Q: The target is an immunoglobulin domain-containing protein from Seriola.

Target sequence: YEVMLTYCLLVSIIDLSITQHHVKCPTETIQAEEGDDVTLRFDLDPRVNLVNYTLDIKRDNKIIHVYRHGKDLTDPQTERYRDRTTLIHEDLSRGIMTLQISSVQLKDSGPYRCFVPGLRAGCTTVLNVGKHEDFTTVQDILGFISFSIYHR

Starting binder: MSEEELEERMEELEEEIYELAEKIKEELISKIKLDVQAVDVDGWIEDGKIYFAVWFIYKENGKWNAPFIIADAEEMLKRLKKLYEILKSL

Predicted complex (target, then binder):
């Protein structure tokens, strides 16, 4: 990559590396299957009582979950996540954001971004949802048998 | 400006910023070969002033990166327009 363009990108992003607060989150992709309930966890470093902050969780520029001053807000939430997300309020006083997403689907795969505007801190974690494999036909069973024979 | 007027202005600016960030993403992919997967924009109002955080989410060597920048609305537009013009000139 061109050195000048790398510097322009870094200058545009420099606020991330200079903030007084950091959000820690998993750096490895979270693996799940269709229908699983998953937990996304974001930890403040240093720890801050988050009860009176605004917390935004988004994906693909769409709102997954919003918390403001003790309340979870449904109006700004994207419809496909309505009734599927739970933020654990008990953890907020300790600087921990725990978001549960129920019954994940293939299209729930992707980067999830947590942002705390009042602390200018955020983190991104990635969820990968794979299909649950079923052997529901004779064709599927025969394919599995053939694979097992070849890879012994 | 009233809070309602600031919110309406923020929504208009957010759309403009998102569209510009999407153009930057396309240039980063085509010109720099950076595997940018998504851009995201957060807007909020603090002390009567509109702020944005813009995220560029990309994958490099199998590892995810999600840098973001924060600026008030005018500075954000200035920075993104400058970045876009630099990328286009390549």
């Amino acid at each position: 990559y061109e050195v000048m363009l790398t510097y322009c990108l870094l200058v545009s992003i420099i606020d991330l590396s200079i903030t007084q607060h950091h959000v820690k989150c998993p750096t490895e992709t979270i693996q799940a299957e269709e229908g699983d309930d998953v937990t996304l966890r974001f930890d403040l470093d240093p720890r801050v009582n988050l009860v009176n902050y605004t917390l935004d969780i988004k994906r693909d520029n769409k709102i997954i979950h919003v918390y403001r001053h003790g309340k979870d807000l449904t109006d700004p939430q994207t419809e496909r996540y309505r009734d599927r997300t739970t933020l654990i309020h008990e953890d907020l006083s300790r600087g921990i954001m725990t978001l549960q997403i129920s019954s994940v689907q293939l299209k729930d795969s992707g980067p999830y971004r947590c942002f705390v505007p009042g602390l200018r801190a955020g983190c991104t974690t990635v969820l990968n949802v794979g299909k649950h494999e079923d052997f529901t036909t004779v064709q599927d069973i025969l394919g599995f048998i053939s694979f097992s024979i070849y890879h012994r | 400006m009233s809070e309602e007027e600031l919110e309406e202005r923020m929504e208009e600016l957010e759309e403009e910023i998102y569209e510009l960030a999407e153009k930057i993403k396309e240039e980063l992919i085509s010109k720099i070969k950076l595997d940018v997967q998504a851009v995201d924009v957060d807007g909020w109002i603090e002390d009567g002033k509109i702020y944005f955080a813009v995220w560029f989410i990309y994958k490099e060597n199998g590892k995810w990166n999600a840098p973001f920048i924060i600026a008030d609305a005018e500075e954000m537009l200035k920075r993104l327009k400058k970045l876009y013009e630099i990328l286009k000139s390549l």

A: All structures and binding effects discussed here are computed predictions, not measurements.

Q: If the binder carries p.Ala66Met, in its third strand, is binding predicted to get stronger?

A: No, it stays about the same. Alanine rests against target Thr124. The longer methionine also reaches target Gly122 and Cys123, but binder Trp55 loses touch with Cys123, so the changes may cancel. The starting design remains the template, the best design so far, on which each trial builds.

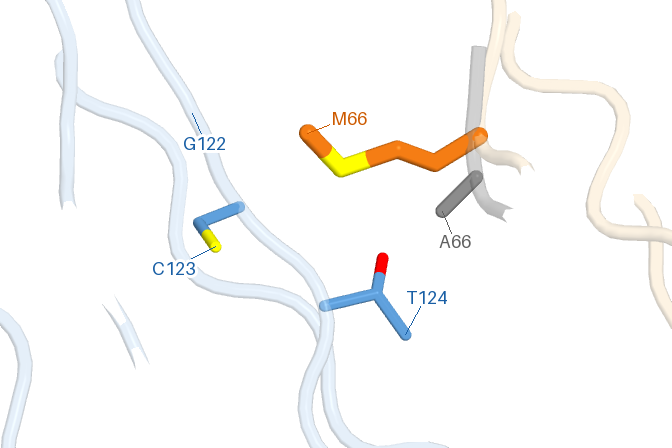
Binder p.Ala66Met beside target Gly122, Cys123 and Thr124, with the old side chain gray, the new one orange and target residues blue. Each close-up shows one of several predicted models, with close polar atoms joined by dashes; the discussion ignores those that don't recur across predictions.

Q: Which direction does predicted binding move with p.Leu90His, at the binder's C-terminus?

A: Essentially nowhere. Leucine has no consistent contact with the target, and histidine only grazes target Leu5. The template stays.

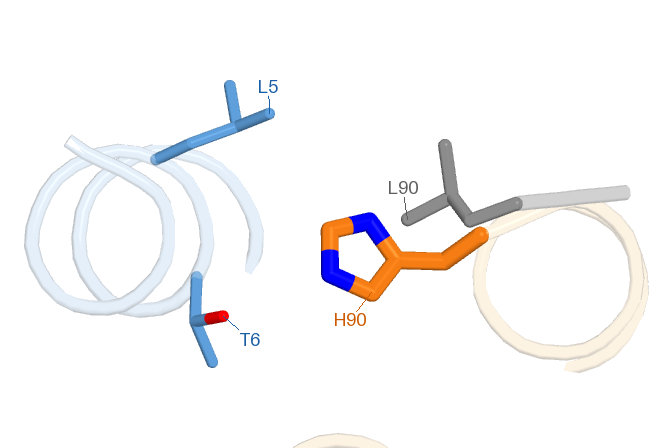
Binder p.Leu90His with target Leu5 and Thr6.

Q: How would you characterise the predicted effect of p.Asp42Ser, in the first strand?

A: Favourable: binding improves. Aspartate forms salt bridges with target Lys58 and Arg113, but sits near the target's equally negative Asp56. In a shifted pose, serine hydrogen-bonds to Asp56 and Arg113 and still touches target Phe115. Relieving the repulsion probably outweighs losing the salt bridges. Ser42 enters the template.

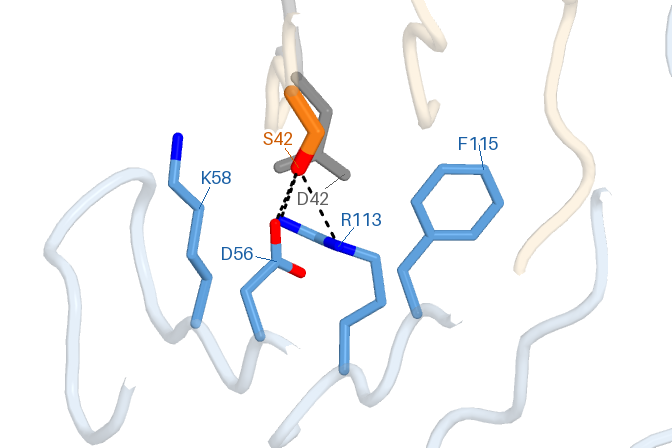
Binder p.Asp42Ser among target Asp56, Lys58, Arg113 and Phe115.

Q: Is the predicted effect of p.Trp55Phe, in the second strand, positive, negative or null?

A: Null. Both rings lie against target Arg113 and Phe115, so the smaller one seems to do the same job, although binder Trp64 loses contact with target Pro111. The template keeps tryptophan.

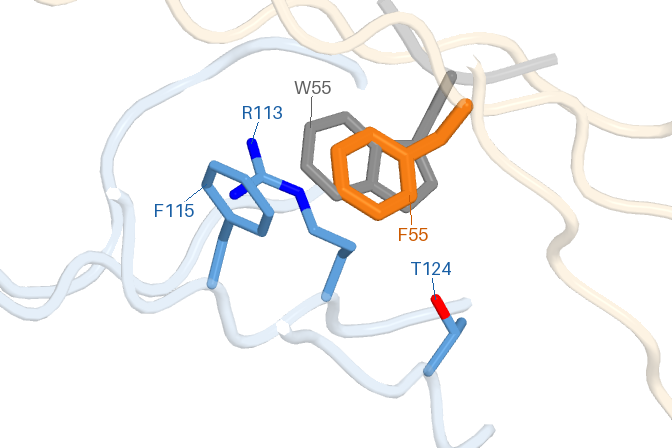
Binder p.Trp55Phe with target Arg113, Phe115 and Thr124.

Q: Is p.Ile70Val, in the third strand, expected to help or hurt the interaction?

A: Neither, really. Isoleucine touches target Phe115 and Arg120, while valine, one carbon shorter, reaches only Arg120. That loss apparently costs little. Isoleucine stays.

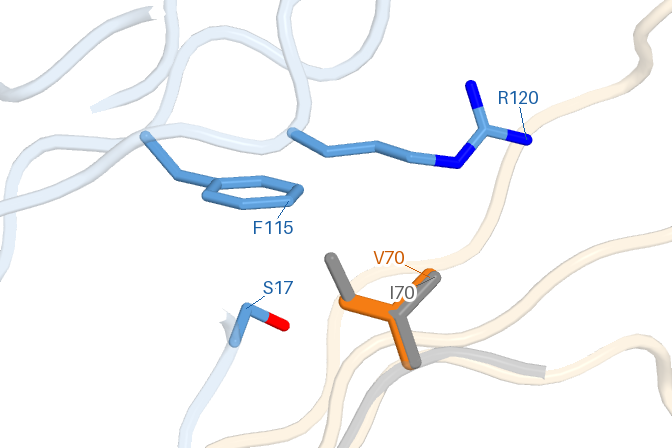
Binder p.Ile70Val near target Ser17, Phe115 and Arg120.

Q: With p.Trp44Gln, in the first strand, is predicted binding increased, decreased or unchanged?

A: Decreased. Tryptophan lies against target Phe115 and Pro117. Glutamine still touches both and hydrogen-bonds to target Asp56, but the pose moves. Binder Glu46 gains hydrogen bonds, while binder Glu14, Tyr18 and Ser42 lose links to target Lys58, Asn61 and Arg113, respectively. A broad ring probably seats the binder better on this nonpolar patch, and Trp44 stays.

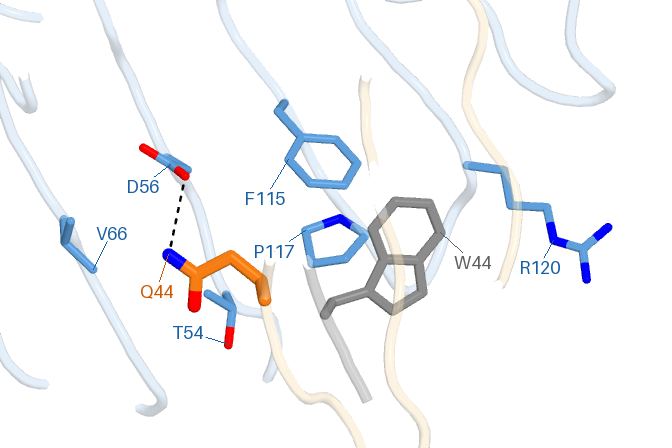
Binder p.Trp44Gln with target Thr54, Asp56, Phe115, Pro117 and Arg120.

Q: If the binder carries p.Glu7Ala + p.Tyr18Thr, both in its first helix, does modelled binding strengthen?

A: No, it weakens. Neither residue at position 7 has a lasting target contact. Tyr18 leans on target Asn61, which the shorter threonine hardly reaches, and binder Ser42 loses its hydrogen bond to target Asp56. Position 18 is the likelier cause, but the pair leaves that unproven. Neither mutation is kept.

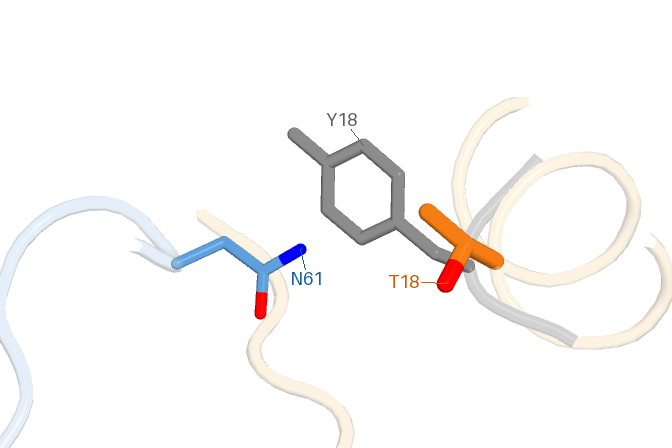
Binder p.Tyr18Thr beside target Asn61.

Q: Which way does predicted binding move with p.Glu46Asn, in the first strand?

A: Sharply downward. Glutamate forms a salt bridge with target Arg120, and asparagine is both shorter and uncharged. The complex can no longer be modelled reliably, so the new contacts are unknown, but the bridge looks like an anchor. Glu46 remains.

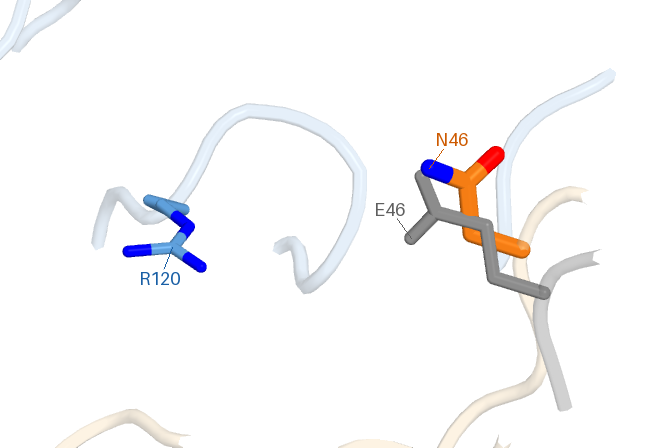
Binder p.Glu46Asn with target Arg120.

Q: How would you describe the predicted effect of p.Asp40Glu + p.Trp55Val, in the first and second strands?

A: Unfavourable: binding suffers. Asp40 hydrogen-bonds to the backbone of target Asn61 and pairs with target Arg113. The longer glutamate bonds to the target backbone at Asp60 and Asn61 but gives up the salt bridge. Valine keeps the Arg113 contact and loses target Phe115. The pose shifts, and binder Ser42 loses its bond to target Asp56. Either mutation could be responsible, and both are dropped.

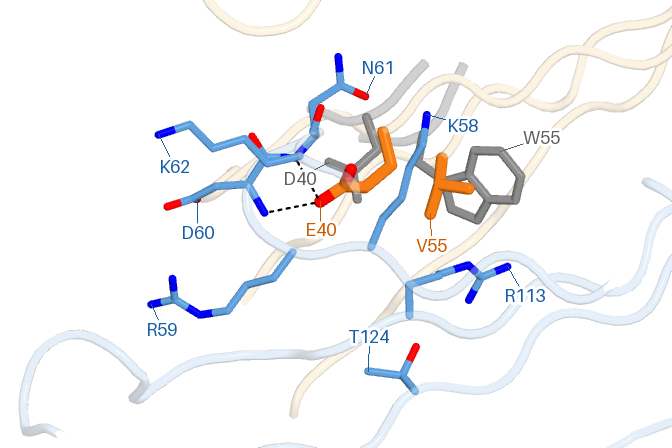
Binder p.Asp40Glu + p.Trp55Val near target Lys58, Asp60, Asn61, Arg113 and Thr124.

Q: Is the effect of p.Trp44Met on computed affinity positive, negative or null?

A: Negative. With methionine replacing the ring that covers target Phe115 and Pro117, the binder's placement becomes uncertain. Taken with glutamine, this suggests that the patch needs a broad, rigid surface, and that being nonpolar is not enough. Tryptophan stays.

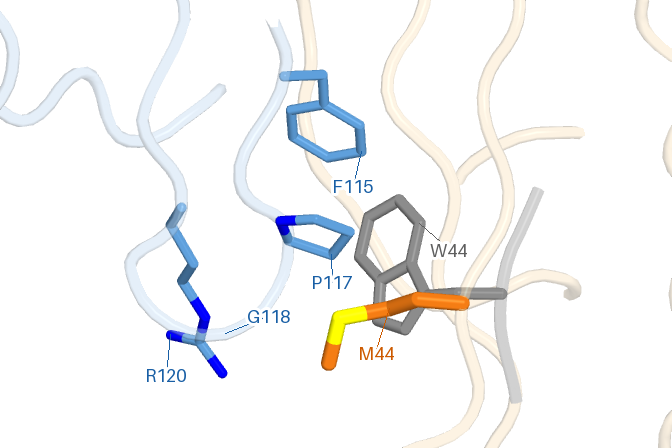
Binder p.Trp44Met with target Phe115, Pro117, Gly118 and Arg120.

Q: Is p.Ser42Gly predicted to help or hurt?

A: Hurt. Glycine has no side chain to bond with target Asp56 and Arg113 or to touch Phe115, and it only brushes target Lys58. Serine thus seems to contribute more than the mere absence of a negative charge, and it is retained.

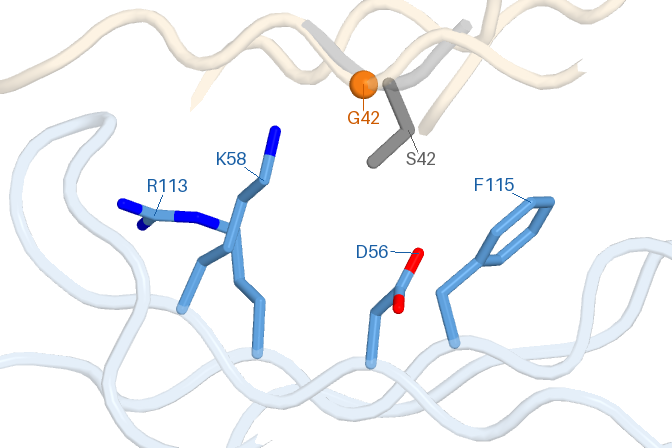
Binder p.Ser42Gly among target Asp56, Lys58, Arg113 and Phe115.

Q: How would you classify predicted binding with p.Ala38Gln + p.Phe68Met, in the first and third strands?

A: Increased. Alanine scarcely reaches target Asp60, whereas glutamine lies along target Arg59, Asp60 and Pro111, and its amide hydrogen-bonds to the backbone of the latter two. Phe68 has no stable target contact, but the flexible methionine meets target Phe115. Binder Asp40 also gains a bond to the Asp60 backbone. The credit cannot be divided, and both mutations join the template.

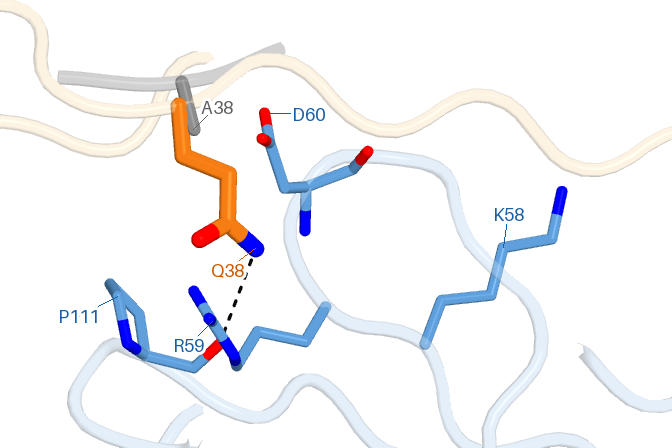
Binder p.Ala38Gln with target Lys58, Arg59, Asp60 and Pro111.

Q: If the binder carries p.Ser42Tyr, is binding expected to get stronger?

A: No, it stays about level. Tyrosine trades serine's hydrogen bonds for packing against target Asp56, Arg113, Phe115 and Pro117. The pose shifts: binder Trp64 gains hydrogen bonds to target Thr27 and Thr29, while binder Gln38 loses target Arg59 and Asp60. Gains and losses appear to balance, so serine stays.

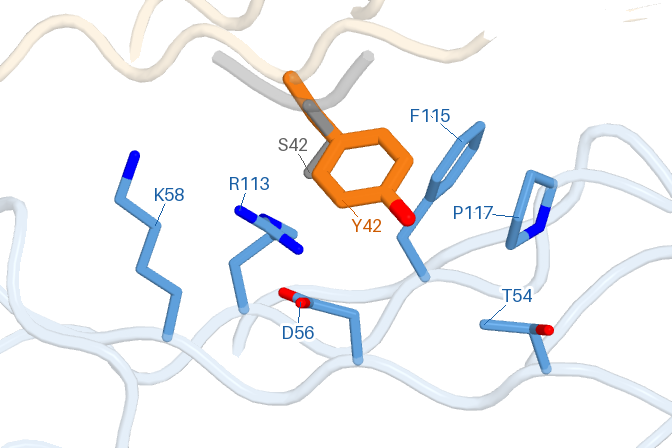
Binder p.Ser42Tyr with target Asp56, Lys58, Arg113, Phe115 and Pro117.

Q: Which direction does modelled binding take with p.Val39Asn, in the first strand?

A: It stays flat. Both side chains only skim target Asp60 and Asn61, and binder Ile69 merely exchanges target Ile13 for Ile14. The template keeps valine.

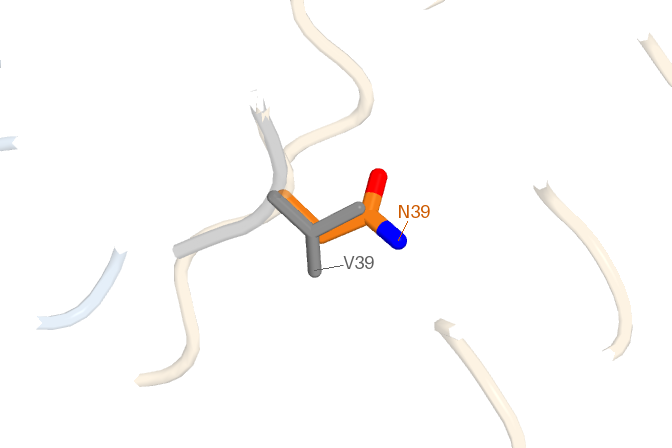
Binder p.Val39Asn, with no target residue close enough to be drawn.

Q: How would you characterise the predicted effect of p.Trp55Phe on the current template?

A: Favourable: binding improves. Phenylalanine keeps tryptophan's contacts with target Arg113 and Phe115 and adds Gly122. Binder Gln38 gains a hydrogen bond to target Arg59, and binder Asp40 settles against Arg113. This mutation was neutral before Gln38 and Met68 arrived, so the smaller ring may fit better in their company. Phe55 is carried forward.

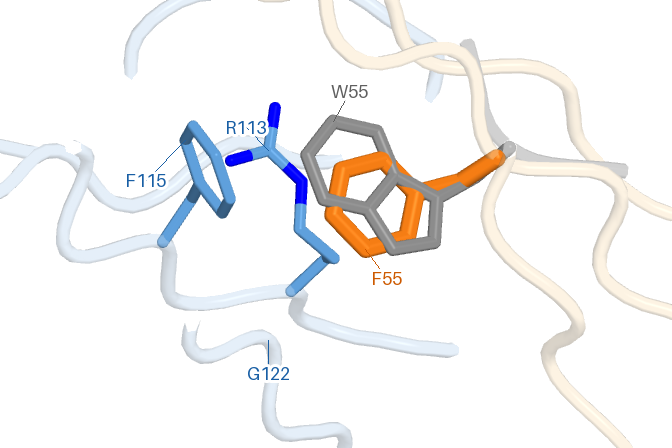
Binder p.Trp55Phe with target Arg113, Phe115 and Gly122.

Q: Is the effect of p.Pro67Lys, in the third strand, on predicted affinity positive, negative or null?

A: Positive. Proline touches target Ile14, while lysine only grazes target Val23, so its own contacts explain little. However, binder Met68 and Ile70 now reach His21 in a target loop. Removing proline's backbone constraint may let the strand settle there. Lys67 joins the template.

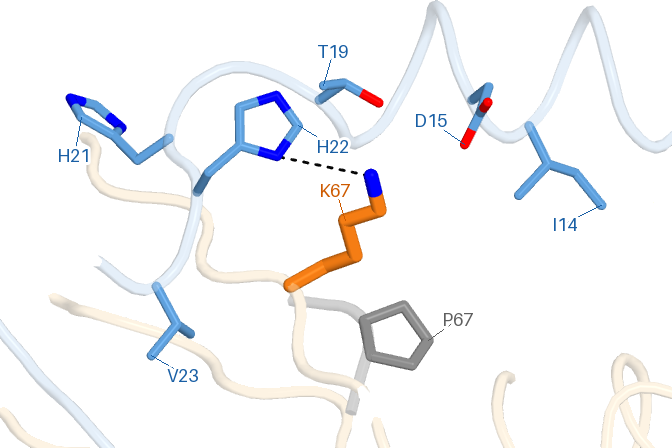
Binder p.Pro67Lys near target Ile14, His21, His22 and Val23.

Q: Is p.Glu46Asp expected to help or hurt?

A: Hurt, and badly. Aspartate keeps the charge, but the salt bridge to target Arg120 disappears, and binder Ile70 loses target His21. New contacts with target Leu10 and Ile14 do not compensate. Like asparagine, aspartate is probably too short to reach the arginine. Glutamate stays.

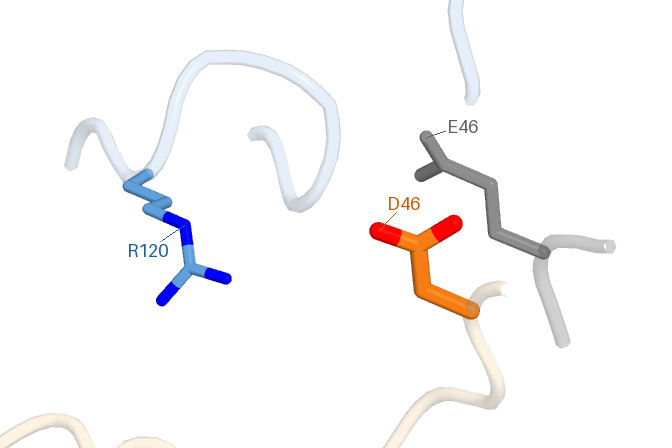
Binder p.Glu46Asp with target Arg120.

Q: With p.Gln38Lys, is predicted binding increased, decreased or unchanged?

A: Greatly decreased. Glutamine hydrogen-bonds to target Arg59 and the target backbone at Asp60 and Pro111. Lysine cannot accept hydrogen bonds through its side chain and would bring a positive charge near Arg59. That is a plausible cause, though no dependable structure of the complex emerges to confirm it. Gln38 is kept.

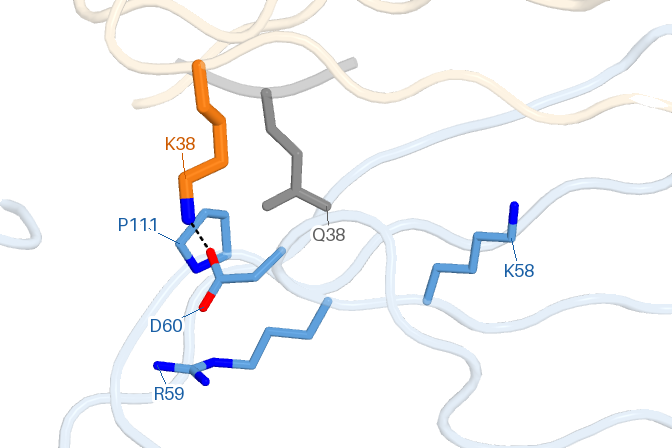
Binder p.Gln38Lys with target Lys58, Arg59, Asp60 and Pro111.

Q: Which design comes out best overall?

A: The one carrying p.Ala38Gln + p.Asp42Ser + p.Trp55Phe + p.Pro67Lys + p.Phe68Met. It is predicted to bind far better than the starting design, with a confidently modelled interface.

Final binder: MSEEELEERMEELEEEIYELAEKIKEELISKIKLDVQQVDVSGWIEDGKIYFAVFFIYKENGKWNAKMIIADAEEMLKRLKKLYEILKSL

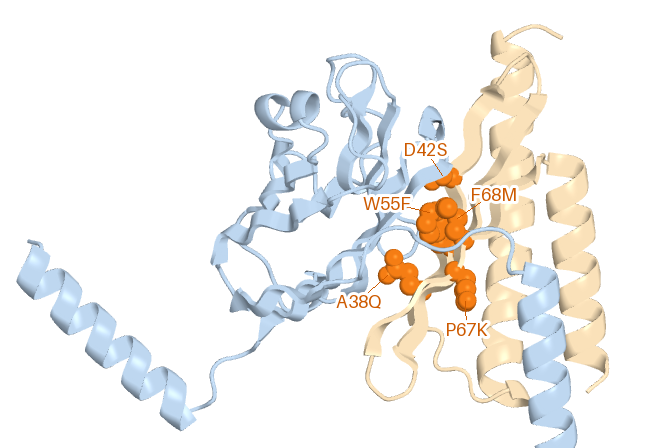
The whole final complex, with the target pale blue, the binder pale orange and side chains that differ from the start as orange spheres.

Q: What does this target want from a binder?

A: The predictions favour a first strand that matches the target's polar groups in chemistry and reach. That means glutamine at binder position 38 for target Arg59 and the nearby backbone, and glutamate at 46 for target Arg120. Position 42 favours an uncharged side chain that engages target Asp56 and Arg113, with serine and tyrosine faring alike. Binder Asp40 pairs with Arg113, binder Val41 makes backbone bonds to target Lys58 and Asn61, and binder Tyr18 rests on Asn61, though none of these is tested alone.

Around target Phe115, the predictions favour nonpolar cover: tryptophan at binder position 44 and phenylalanine at 55, supported by Met68 and Ile70. Lysine is preferred to proline at 67, perhaps because it frees the backbone. The mutations tried at 39, 66, 70 and 90 matter little.

The predictions argue against shortening binder Glu46, placing lysine at 38, replacing the ring at 44 with a flexible chain, and using aspartate or glycine at 42.